# Substitutions in a minibinder against acetoacetate decarboxylase

The starting design was an 84-residue minibinder, modelled with its second helix lying against β-strands of acetoacetate decarboxylase from Actinomycetota. All structures and binding outcomes here were predicted by computer, not measured.

Target sequence: MGYVMSEASIAQFQETFRKAHFTLEGISIEFETTTEFARSVLPPDLEPLGATGIASVGQWQCGISGEFESAAVALNVTWGEYTGTYYLTLFLSGDMPVTIGRELWGEPKKTGECRLYRDGDDMYGFGSRNGVRGIQIEAAFGPDLGPLELQSNSIEVGGTMTHDAHFASDPWISVDRIERRFDGYREGTGTLTLTGTAWDPLDEIPIVSTGTARHFTGASTLETIVRQSVPGGRDAYLPYVLGRAYDDVFLARSPRRHRSLQTAGSR

Starting binder sequence: MDDDDFVSRYEISREMRMEIRHIGREHLEENGLPDSREGLRALFDSNPELVAQIRKVVEYHLGDDGLSNDQIKALFIRTYNARR

Co-folded model of the target and the binder:
């Protein structure tokens, strides 16, 4: 029965998640922030790697969650011997990629509208949530320098929640190894514009400068290579998990978008 | 009103132009239509998905949700053909 997965289907499901495969097109841009900010948003065991990060917008195809778009802002960090990116904001356009990323990989995913546009050598991408394009990248690219193979990590912090938003068990830190094989790769320059809302505090991220913009097409894999429990970490880590993955409706003072829902006839 | 007069009242941002050119090219290719004013008119007149996408882009960038389909069409064709 479809609501009761067979043993064979479970095994295939589990193998697919062990090493996920994607094809993608995306843009990214490096940015510099401040050490004070970076320190203030990282949980205790993560260290800023400089005061730097990466913003991105992408389109993805994946066997485990279908087609979706994404937009993200992440900081470069270290955890022990590992270097990788730690997501601050991560929007996805599909429900299953959000569900899977939150439950299995500790990614602070929220549903949003994300789009990537190209006009010749110029590209524009945005991530939008609640009617606001909080992440915007505009870039101009040079010639194709690909193919390119590279490896990087994302560093994730998560845990299982109780019904009332406590950790049901100790939080964990994991390293997700990402291997990329780009058949197209360009570099360029551009701008990053972050706009905050009551739900997505992107305006709290200082952007001191931007660095290299990149445009890439190809394939990637993602595999969790380390997951380590943080004994005694529940209280210390909870603010970072809740703050990234949930809306703080009690802090928010900005007007919500009430106009069109209540006054549509005034148009 | 003359479509050229109407469209000339709006400053078209780089982002709006990029969005409209991208969407237009994608739909022209999918529908086998020429990349010309005639192809764009034919696309707009026959493809409600494109019309909805273009309207969303125009309304977002211009902040005006009261534009008629004829006005959206004029903005689409003008913006698509605007010099970079």
């Amino acid at each position: 029965m479809g609501y009761v997965m067979s043993e064979a289907s479970i095994a295939q499901f589990q193998e697919t998640f062990r090493k996920a495969h994607f094809t993608l097109e995306g843009i990214s841009i490096e940015f510099e922030t401040t050490t004070e900010f970076a320190r203030s948003v990282l949980p205790p065991d993560l260290e800023p790697l400089g005061a730097t990060g990466i913003a991105s917008v992408g389109q993805w195809q994946c066997g485990i969650s279908g087609e979706f778009e994404s937009a993200a802002v992440a900081l470069n960090v270290t955890w022990g011997e590992y270097t990788g990116t730690y997501y601050l904001t991560l929007f996805l356009s599909g429900d299953m990629p959000v569900t899977i990323g939150r439950e299995l990989w500790g990614e602070p995913k929220k549903t949003g509208e994300c789009r990537l546009y190209r006009d010749g050598d110029d590209m524009y991408g945005f991530g939008s949530r609640n009617g606001v394009r909080g992440i915007q990248i505009e870039a101009a690219f040079g010639p194709d320098l690909g193919p390119l193979e590279l490896q990087s990590n994302s560093i994730e912090v998560g845990g299982t929640m109780t019904h009332d938003a406590h950790f049901a068990s100790d939080p964990w830190i994991s390293v997700d190894r990402i291997e990329r094989r780009f058949d197209g790769y360009r570099e360029g320059t551009g701008t990053l514009t972050l706009t905050g809302t009551a739900w997505d505090p992107l305006d709290e991220i200082p952007i001191v400068s931007t660095g290299t913009a990149r445009h890439f097409t190809g394939a990637s894999t993602l595999e969790t290579i380390v997951r380590q429990s943080v004994p005694g970490g529940r209280d210390a880590y909870l603010p970072y998990v809740l703050g990234r993955a949930y809306d703080d409706v009690f802090l928010a003072r900005s007007p919500r978008r009430h106009r069109s829902l209540q006054t549509a006839g005034s148009r | 009103m003359d479509d050229d007069d109407f469209v000339s009242r709006y400053e078209i941002s780089r982002e709006m132009r990029m969005e409209i050119r991208h969407i237009g090219r994608e739909h022209l290719e999918e529908n086998g239509l020429p990349d010309s004013r005639e192809g764009l008119r034919a696309l707009f007149d026959s493809n409600p998905e494109l019309v909805a996408q273009i309207r969303k882009v125009v309304e977002y960038h211009l902040g005006d949700d009261g534009l008629s389909n004829d006005q959206i069409k004029a903005l689409f064709i003008r913006t698509y053909n605007a010099r970079r």

Along helix 2, binder Met18 rested on target Asp122, Met123 and Tyr124. Binder Glu19 lay against target Tyr117 and Tyr124 and formed a salt bridge with Arg133, while binder His22 and Ile23 also touched Tyr117. Around this centre, the binder's arginines at 14, 17, 21, 25 and 84 met an acidic patch formed by target Asp119, Asp122 and Glu138. From helix 4, Lys56 paired with target Glu113, and Tyr60 leaned on target Arg133.

Each variant was made from, and compared with, the best binder so far, called the incumbent. All substitutions were in the binder.

## Glu19→Leu, Ile23→Ser and Asp65→Phe

Following these substitutions, the binder was predicted to bind far more weakly, and it could not be placed reliably. Leucine could not reproduce Glu19's salt bridge to target Arg133, and serine offered target Tyr117 less nonpolar surface than isoleucine. Either may have mattered, whereas loop residue Asp65 had no consistent contact to lose.

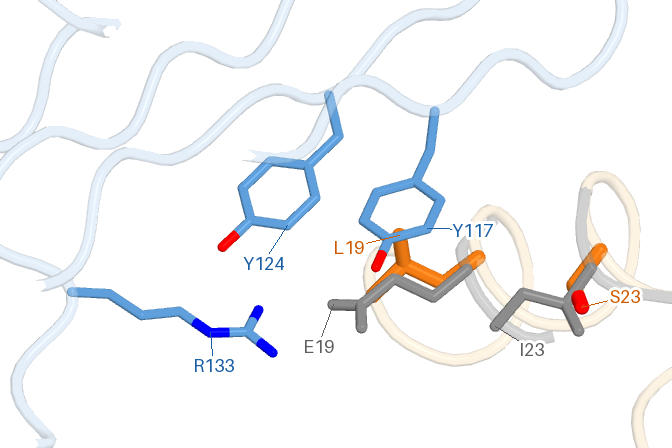
Glu19→Leu and Ile23→Ser overlaid on the incumbent's pose near target Tyr117, Tyr124 and Arg133, with old side chains gray, new ones orange and target residues blue. Dashes in these pictures mark polar contacts in a single prediction; the description keeps to bonds found in a majority of the models.

## Glu15→Val, Arg17→Lys and Met18→Tyr

The predicted consequence was weakened binding. Val15 still touched target Tyr124, and Tyr18 gained a hydrogen bond to target Glu138 but lost methionine's contact with Met123. Salt bridges from position 17 to target Asp119 and from binder Arg14 to target Asp122 also disappeared. These losses plausibly outweighed the new bond.

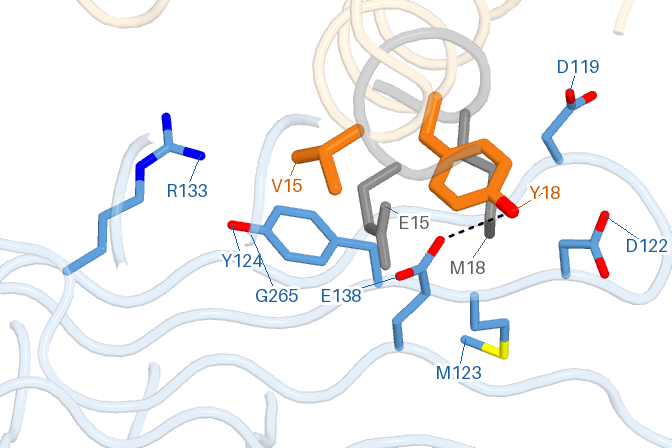
Met18→Tyr and Glu15→Val beside target Asp122, Met123, Tyr124 and Glu138.

## Arg17→Lys, Met18→Leu and Glu19→Leu

What this combination did was sharply reduce predicted binding, leaving no dependable model of the complex. The first two substitutions were chemically conservative, so removing the charge facing target Arg133 seemed the likeliest cause, though it was not isolated.

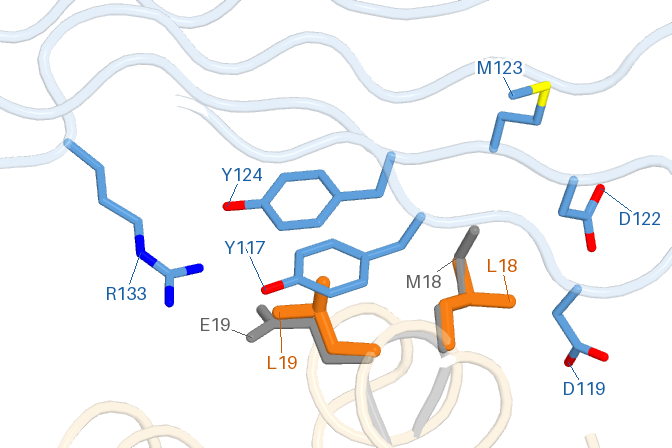
Met18→Leu and Glu19→Leu overlaid on the incumbent's pose near target Tyr117, Tyr124 and Arg133.

## Met18→Glu, Lys56→Val and Arg84→Lys

This set was predicted to be strongly affinity-reducing, and the binder's position became uncertain. Glu18 would have put a negative charge near target Asp119 and Asp122, where repulsion and the cost of shedding water were likely. Val56 also could not pair with target Glu113.

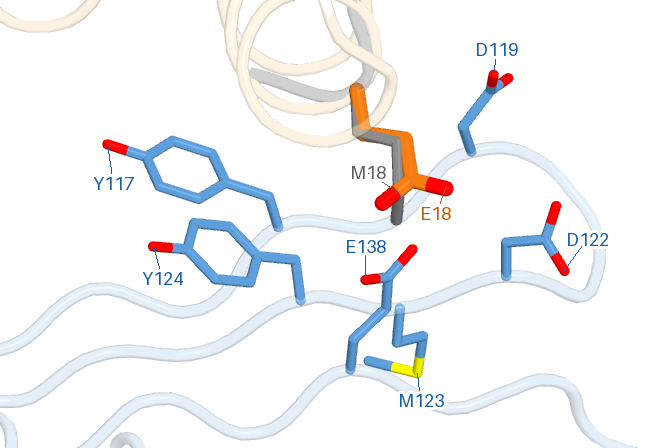
Met18→Glu overlaid on the incumbent's pose near target Asp119, Asp122 and Tyr124.

## Arg21→Gly, His22→Phe and Tyr60→Lys

These substitutions were expected to render the binder far less potent at binding than the incumbent. No trustworthy arrangement emerged, but the old contacts suggested reasons. Glycine removed a salt bridge to target Asp119 and may have loosened the helix. Phenylalanine's ring could not hydrogen-bond to the target's Arg118 backbone as His22 had, and Lys60 would have faced the positive target Arg133.

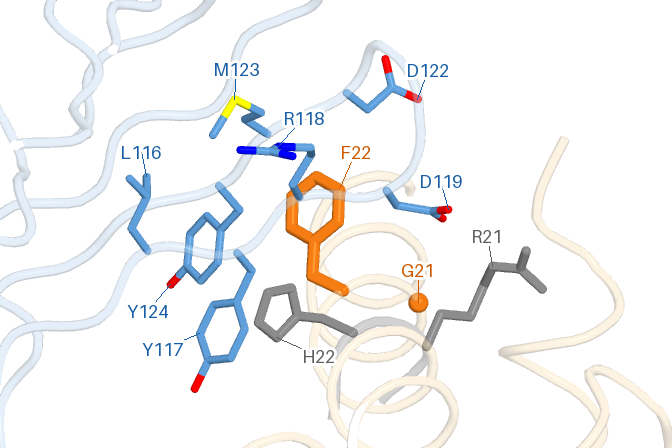
His22→Phe and Arg21→Gly with target Tyr117, Arg118 and Asp119.

## Glu15→Asp, Glu19→Asn and Arg21→Gln

After these substitutions, modelled binding was much weaker, with no convincing fit. All three side chains stayed polar, but Asn19 and Gln21 lacked the charges that had paired with target Arg133 and Asp119. Polarity alone was apparently insufficient.

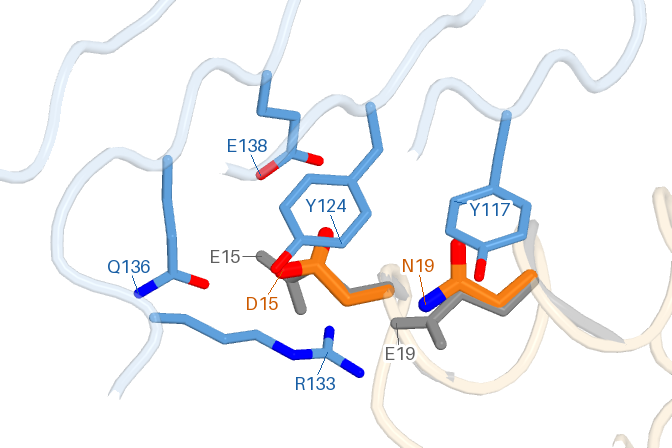
Glu19→Asn and Glu15→Asp overlaid on the incumbent's pose near target Tyr124, Arg133 and Glu138.

## Arg14→Asn, Glu19→Ser and Lys56→Ile

The computed consequence was greatly weakened binding and an unresolved interface. The original residues had formed salt bridges with target Asp122, Glu138, Arg133 and Glu113. Neutralising all three probably removed too much electrostatic attraction.

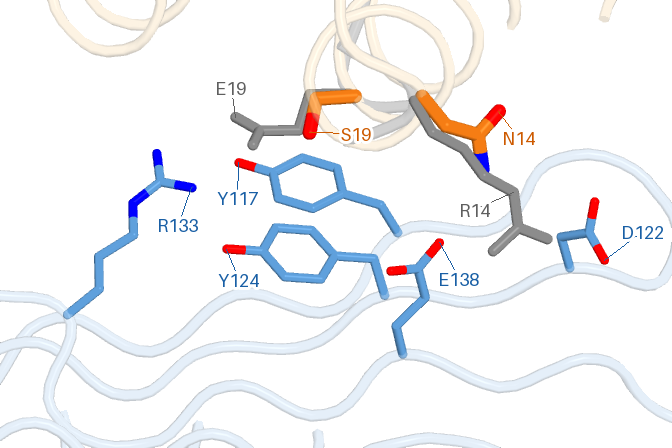
Glu19→Ser and Arg14→Asn overlaid on the incumbent's pose near target Asp122, Arg133 and Glu138.

## Arg14→Leu, His22→Met and Arg25→His

In essence, these substitutions cut predicted binding severely, and the new contacts could not be assigned. Binder His22 and Arg25 had both hydrogen-bonded to the target's Arg118 backbone, and both replaced arginines had engaged the acidic patch. The helix may thus have lost anchors at both ends of its contact surface. The starting design remained the incumbent.

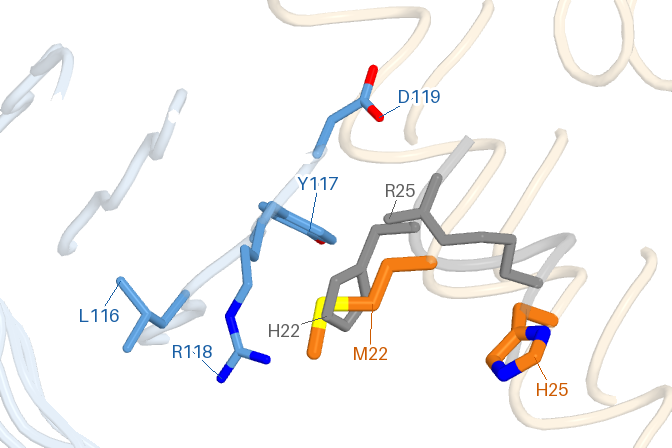
His22→Met and Arg25→His with target Tyr117, Arg118 and Asp119.

## Glu15→Pro, Val57→Ala and Tyr60→His

The prediction marked this variant as affinity-enhancing, and it became the incumbent. Pro15 kept contact with target Tyr124 and Glu138 while removing a negative charge beside the latter. Proline often disrupts helices but is better tolerated near their beginnings.

His60 stayed against target Arg133 and added a hydrogen bond to Gln136, while position 57, previously without a lasting contact, just grazed Arg133. Binder Met18 and His61 newly reached target Glu138 and Tyr124, respectively, although binder Arg84 lost its bridge to Asp122. Reduced repulsion and the added hydrogen bond were both plausible contributors.

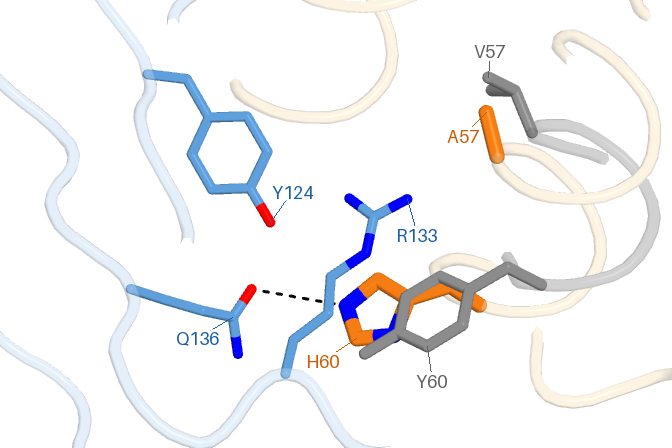
Tyr60→His and Val57→Ala beside target Tyr124, Arg133 and Gln136.

## Arg14→Lys, Arg25→Leu and Arg84→Tyr

Relative to the new incumbent, these substitutions were predicted to make a less potent binder. Lys14 kept the bridge to target Asp122 but not to Glu138, perhaps because lysine cannot span partners as arginine does. Leu25 gave up the bonds to target Arg118 and Asp119, and binder Arg21 also let go of Asp119. Position 84 had no stable contact before or after.

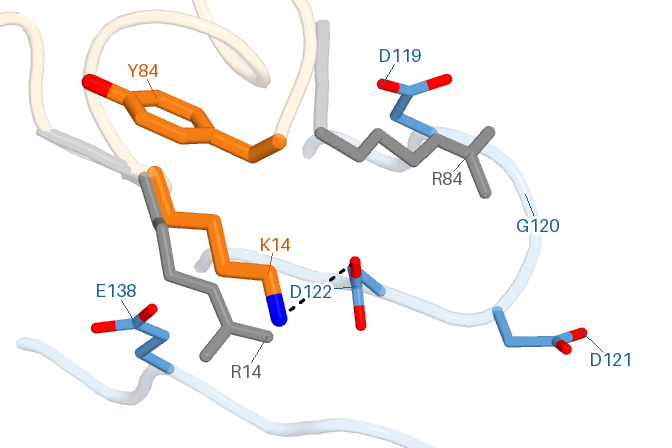
Arg14→Lys and Arg84→Tyr with target Asp119, Asp122 and Glu138.

## Glu19→Leu, Arg21→Met and His60→Lys

With these substitutions, the binder was computed to bind far more weakly and found no reliable seat. Target Arg133 would have lost its acidic partner and gained a positive neighbour, while target Asp119 would have lost a salt bridge. Poorer charge matching was the probable explanation.

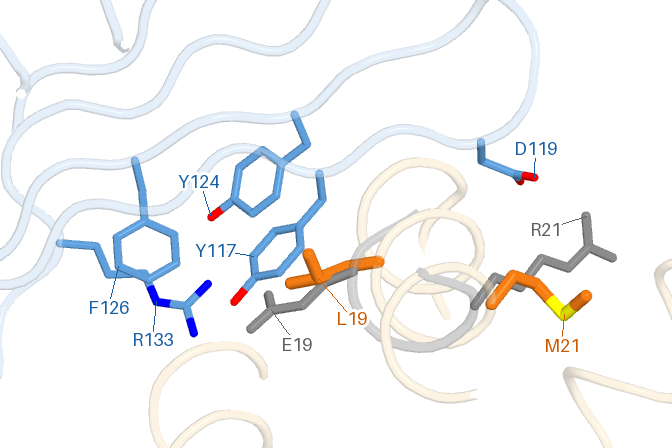
Glu19→Leu and Arg21→Met overlaid on the incumbent's pose near target Tyr117, Asp119 and Arg133.

## Glu19→Arg, Ile23→Ser and Arg25→Ile

The result was a large loss of predicted binding, with the geometry left in doubt. Arg19 would likely have repelled target Arg133. Ser23 offered less to target Tyr117, and Ile25 could not replace arginine's polar bonds to target Arg118 and Asp119.

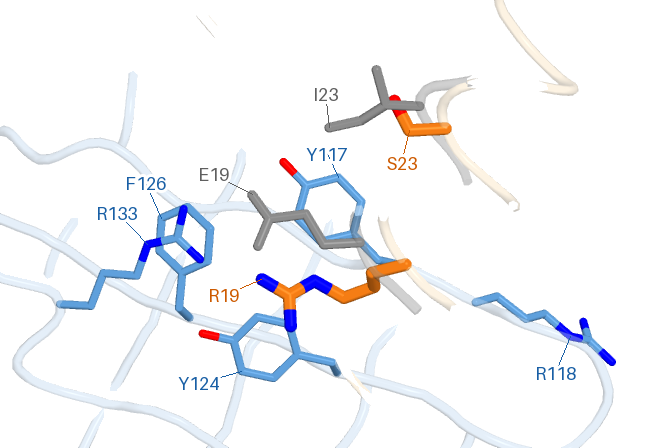
Glu19→Arg and Ile23→Ser overlaid on the incumbent's pose near target Tyr117, Tyr124 and Arg133.

## Met18→Ile, Glu30→Arg and Lys56→Glu

What these substitutions did was greatly boost predicted binding, and all three were carried forward. Ile18 kept methionine's contacts with target Asp119, Asp122, Met123 and Tyr124, and exchanged Glu138 for Tyr117 and Arg118. Its branched shape may have fitted the strands better. Position 56 switched its salt bridge from target Glu113 to Arg133, while position 30 still made no regular contact.

Binder Arg14 settled against target Glu138 and released Asp122, which binder Arg84 regained. The contacts pointed to positions 18 and 56 but could not divide the credit.

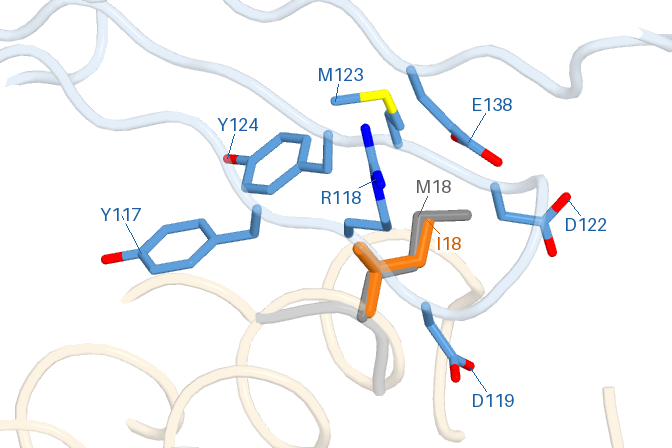
Met18→Ile among target Tyr117, Arg118, Asp119, Asp122, Met123 and Tyr124.

## Arg14→Gln, Ile18→Glu and Glu19→Gln

This combination was classed as strongly affinity-reducing in the prediction, and no credible complex formed. Glu18 again brought an acid to the acidic patch, and the glutamines could not form salt bridges with target Glu138 and Arg133. Any of these could have contributed.

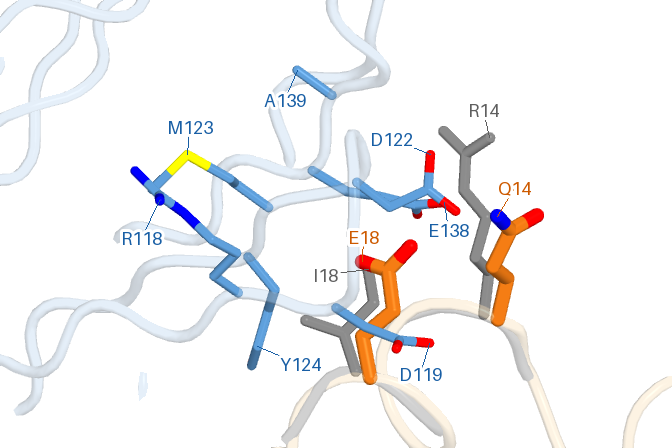
Ile18→Glu and Arg14→Gln overlaid on the incumbent's pose near target Asp119, Asp122 and Glu138.

## Pro15→Glu, Ile18→Met and His60→Tyr

Restoring these starting residues was expected to leave the binder far less potent at binding than the incumbent. Glu15 again sat near target Glu138, Met18 did not reach target Tyr117 or Arg118, and Tyr60 hydrogen-bonded to the target's Arg133 backbone instead of Gln136. Binder Glu56 lost its bridge to Arg133 and approached the like-charged target Glu113, suggesting that its role depended on its surroundings. New bonds from binder Arg14 to target Asp122 and binder His61 to Arg133 evidently did not compensate.

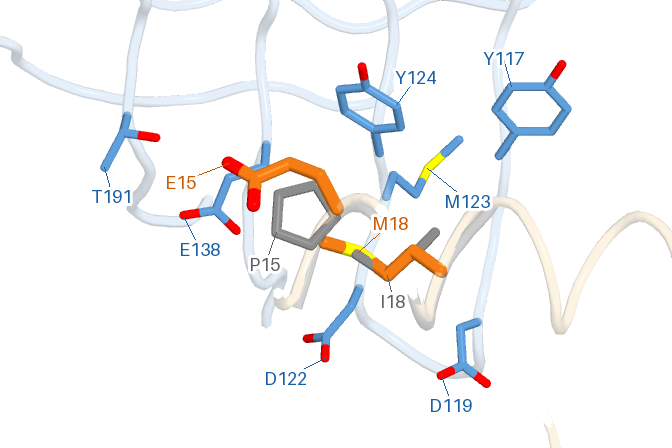
Ile18→Met and Pro15→Glu beside target Tyr117, Tyr124 and Glu138.

## The final design and what the target favored

The best design carried Glu15→Pro, Met18→Ile, Glu30→Arg, Lys56→Glu, Val57→Ala and Tyr60→His. It had a confidently modelled interface and was predicted to bind far more strongly than the start.

Final binder sequence: MDDDDFVSRYEISRPMRIEIRHIGREHLERNGLPDSREGLRALFDSNPELVAQIREAVEHHLGDDGLSNDQIKALFIRTYNARR

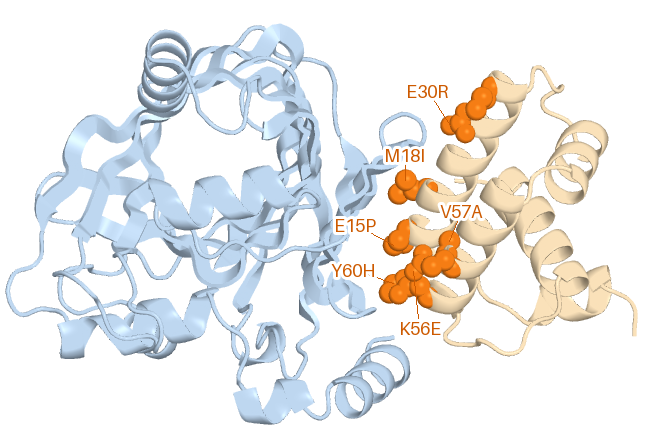
The final complex, with the target pale blue, the binder pale orange and side chains that differ from the start as orange spheres.

The predictions favored a nonpolar side chain at binder position 18, isoleucine in the best design, and glutamate at 19, against the target's tyrosines and paired with Arg133. Binder His22 and Ile23 covered target Tyr117, while arginines at 14, 17, 21, 25 and 84 met the acidic patch. The preferred combination also had an uncharged proline at 15, glutamate at 56 facing target Arg133, and histidine at 60 reaching target Gln136.

The predictions disfavored variants that put an acid at 18, thinned out the arginines, or gave up hydrogen bonds to the target's Arg118 backbone, and every variant lacking Glu19 fared far worse. Because substitutions always came in groups, these preferences were inferences about individual positions. Together they favored a closely packed centre, with positive charge toward the target's acidic patch and negative charge toward its Arg133.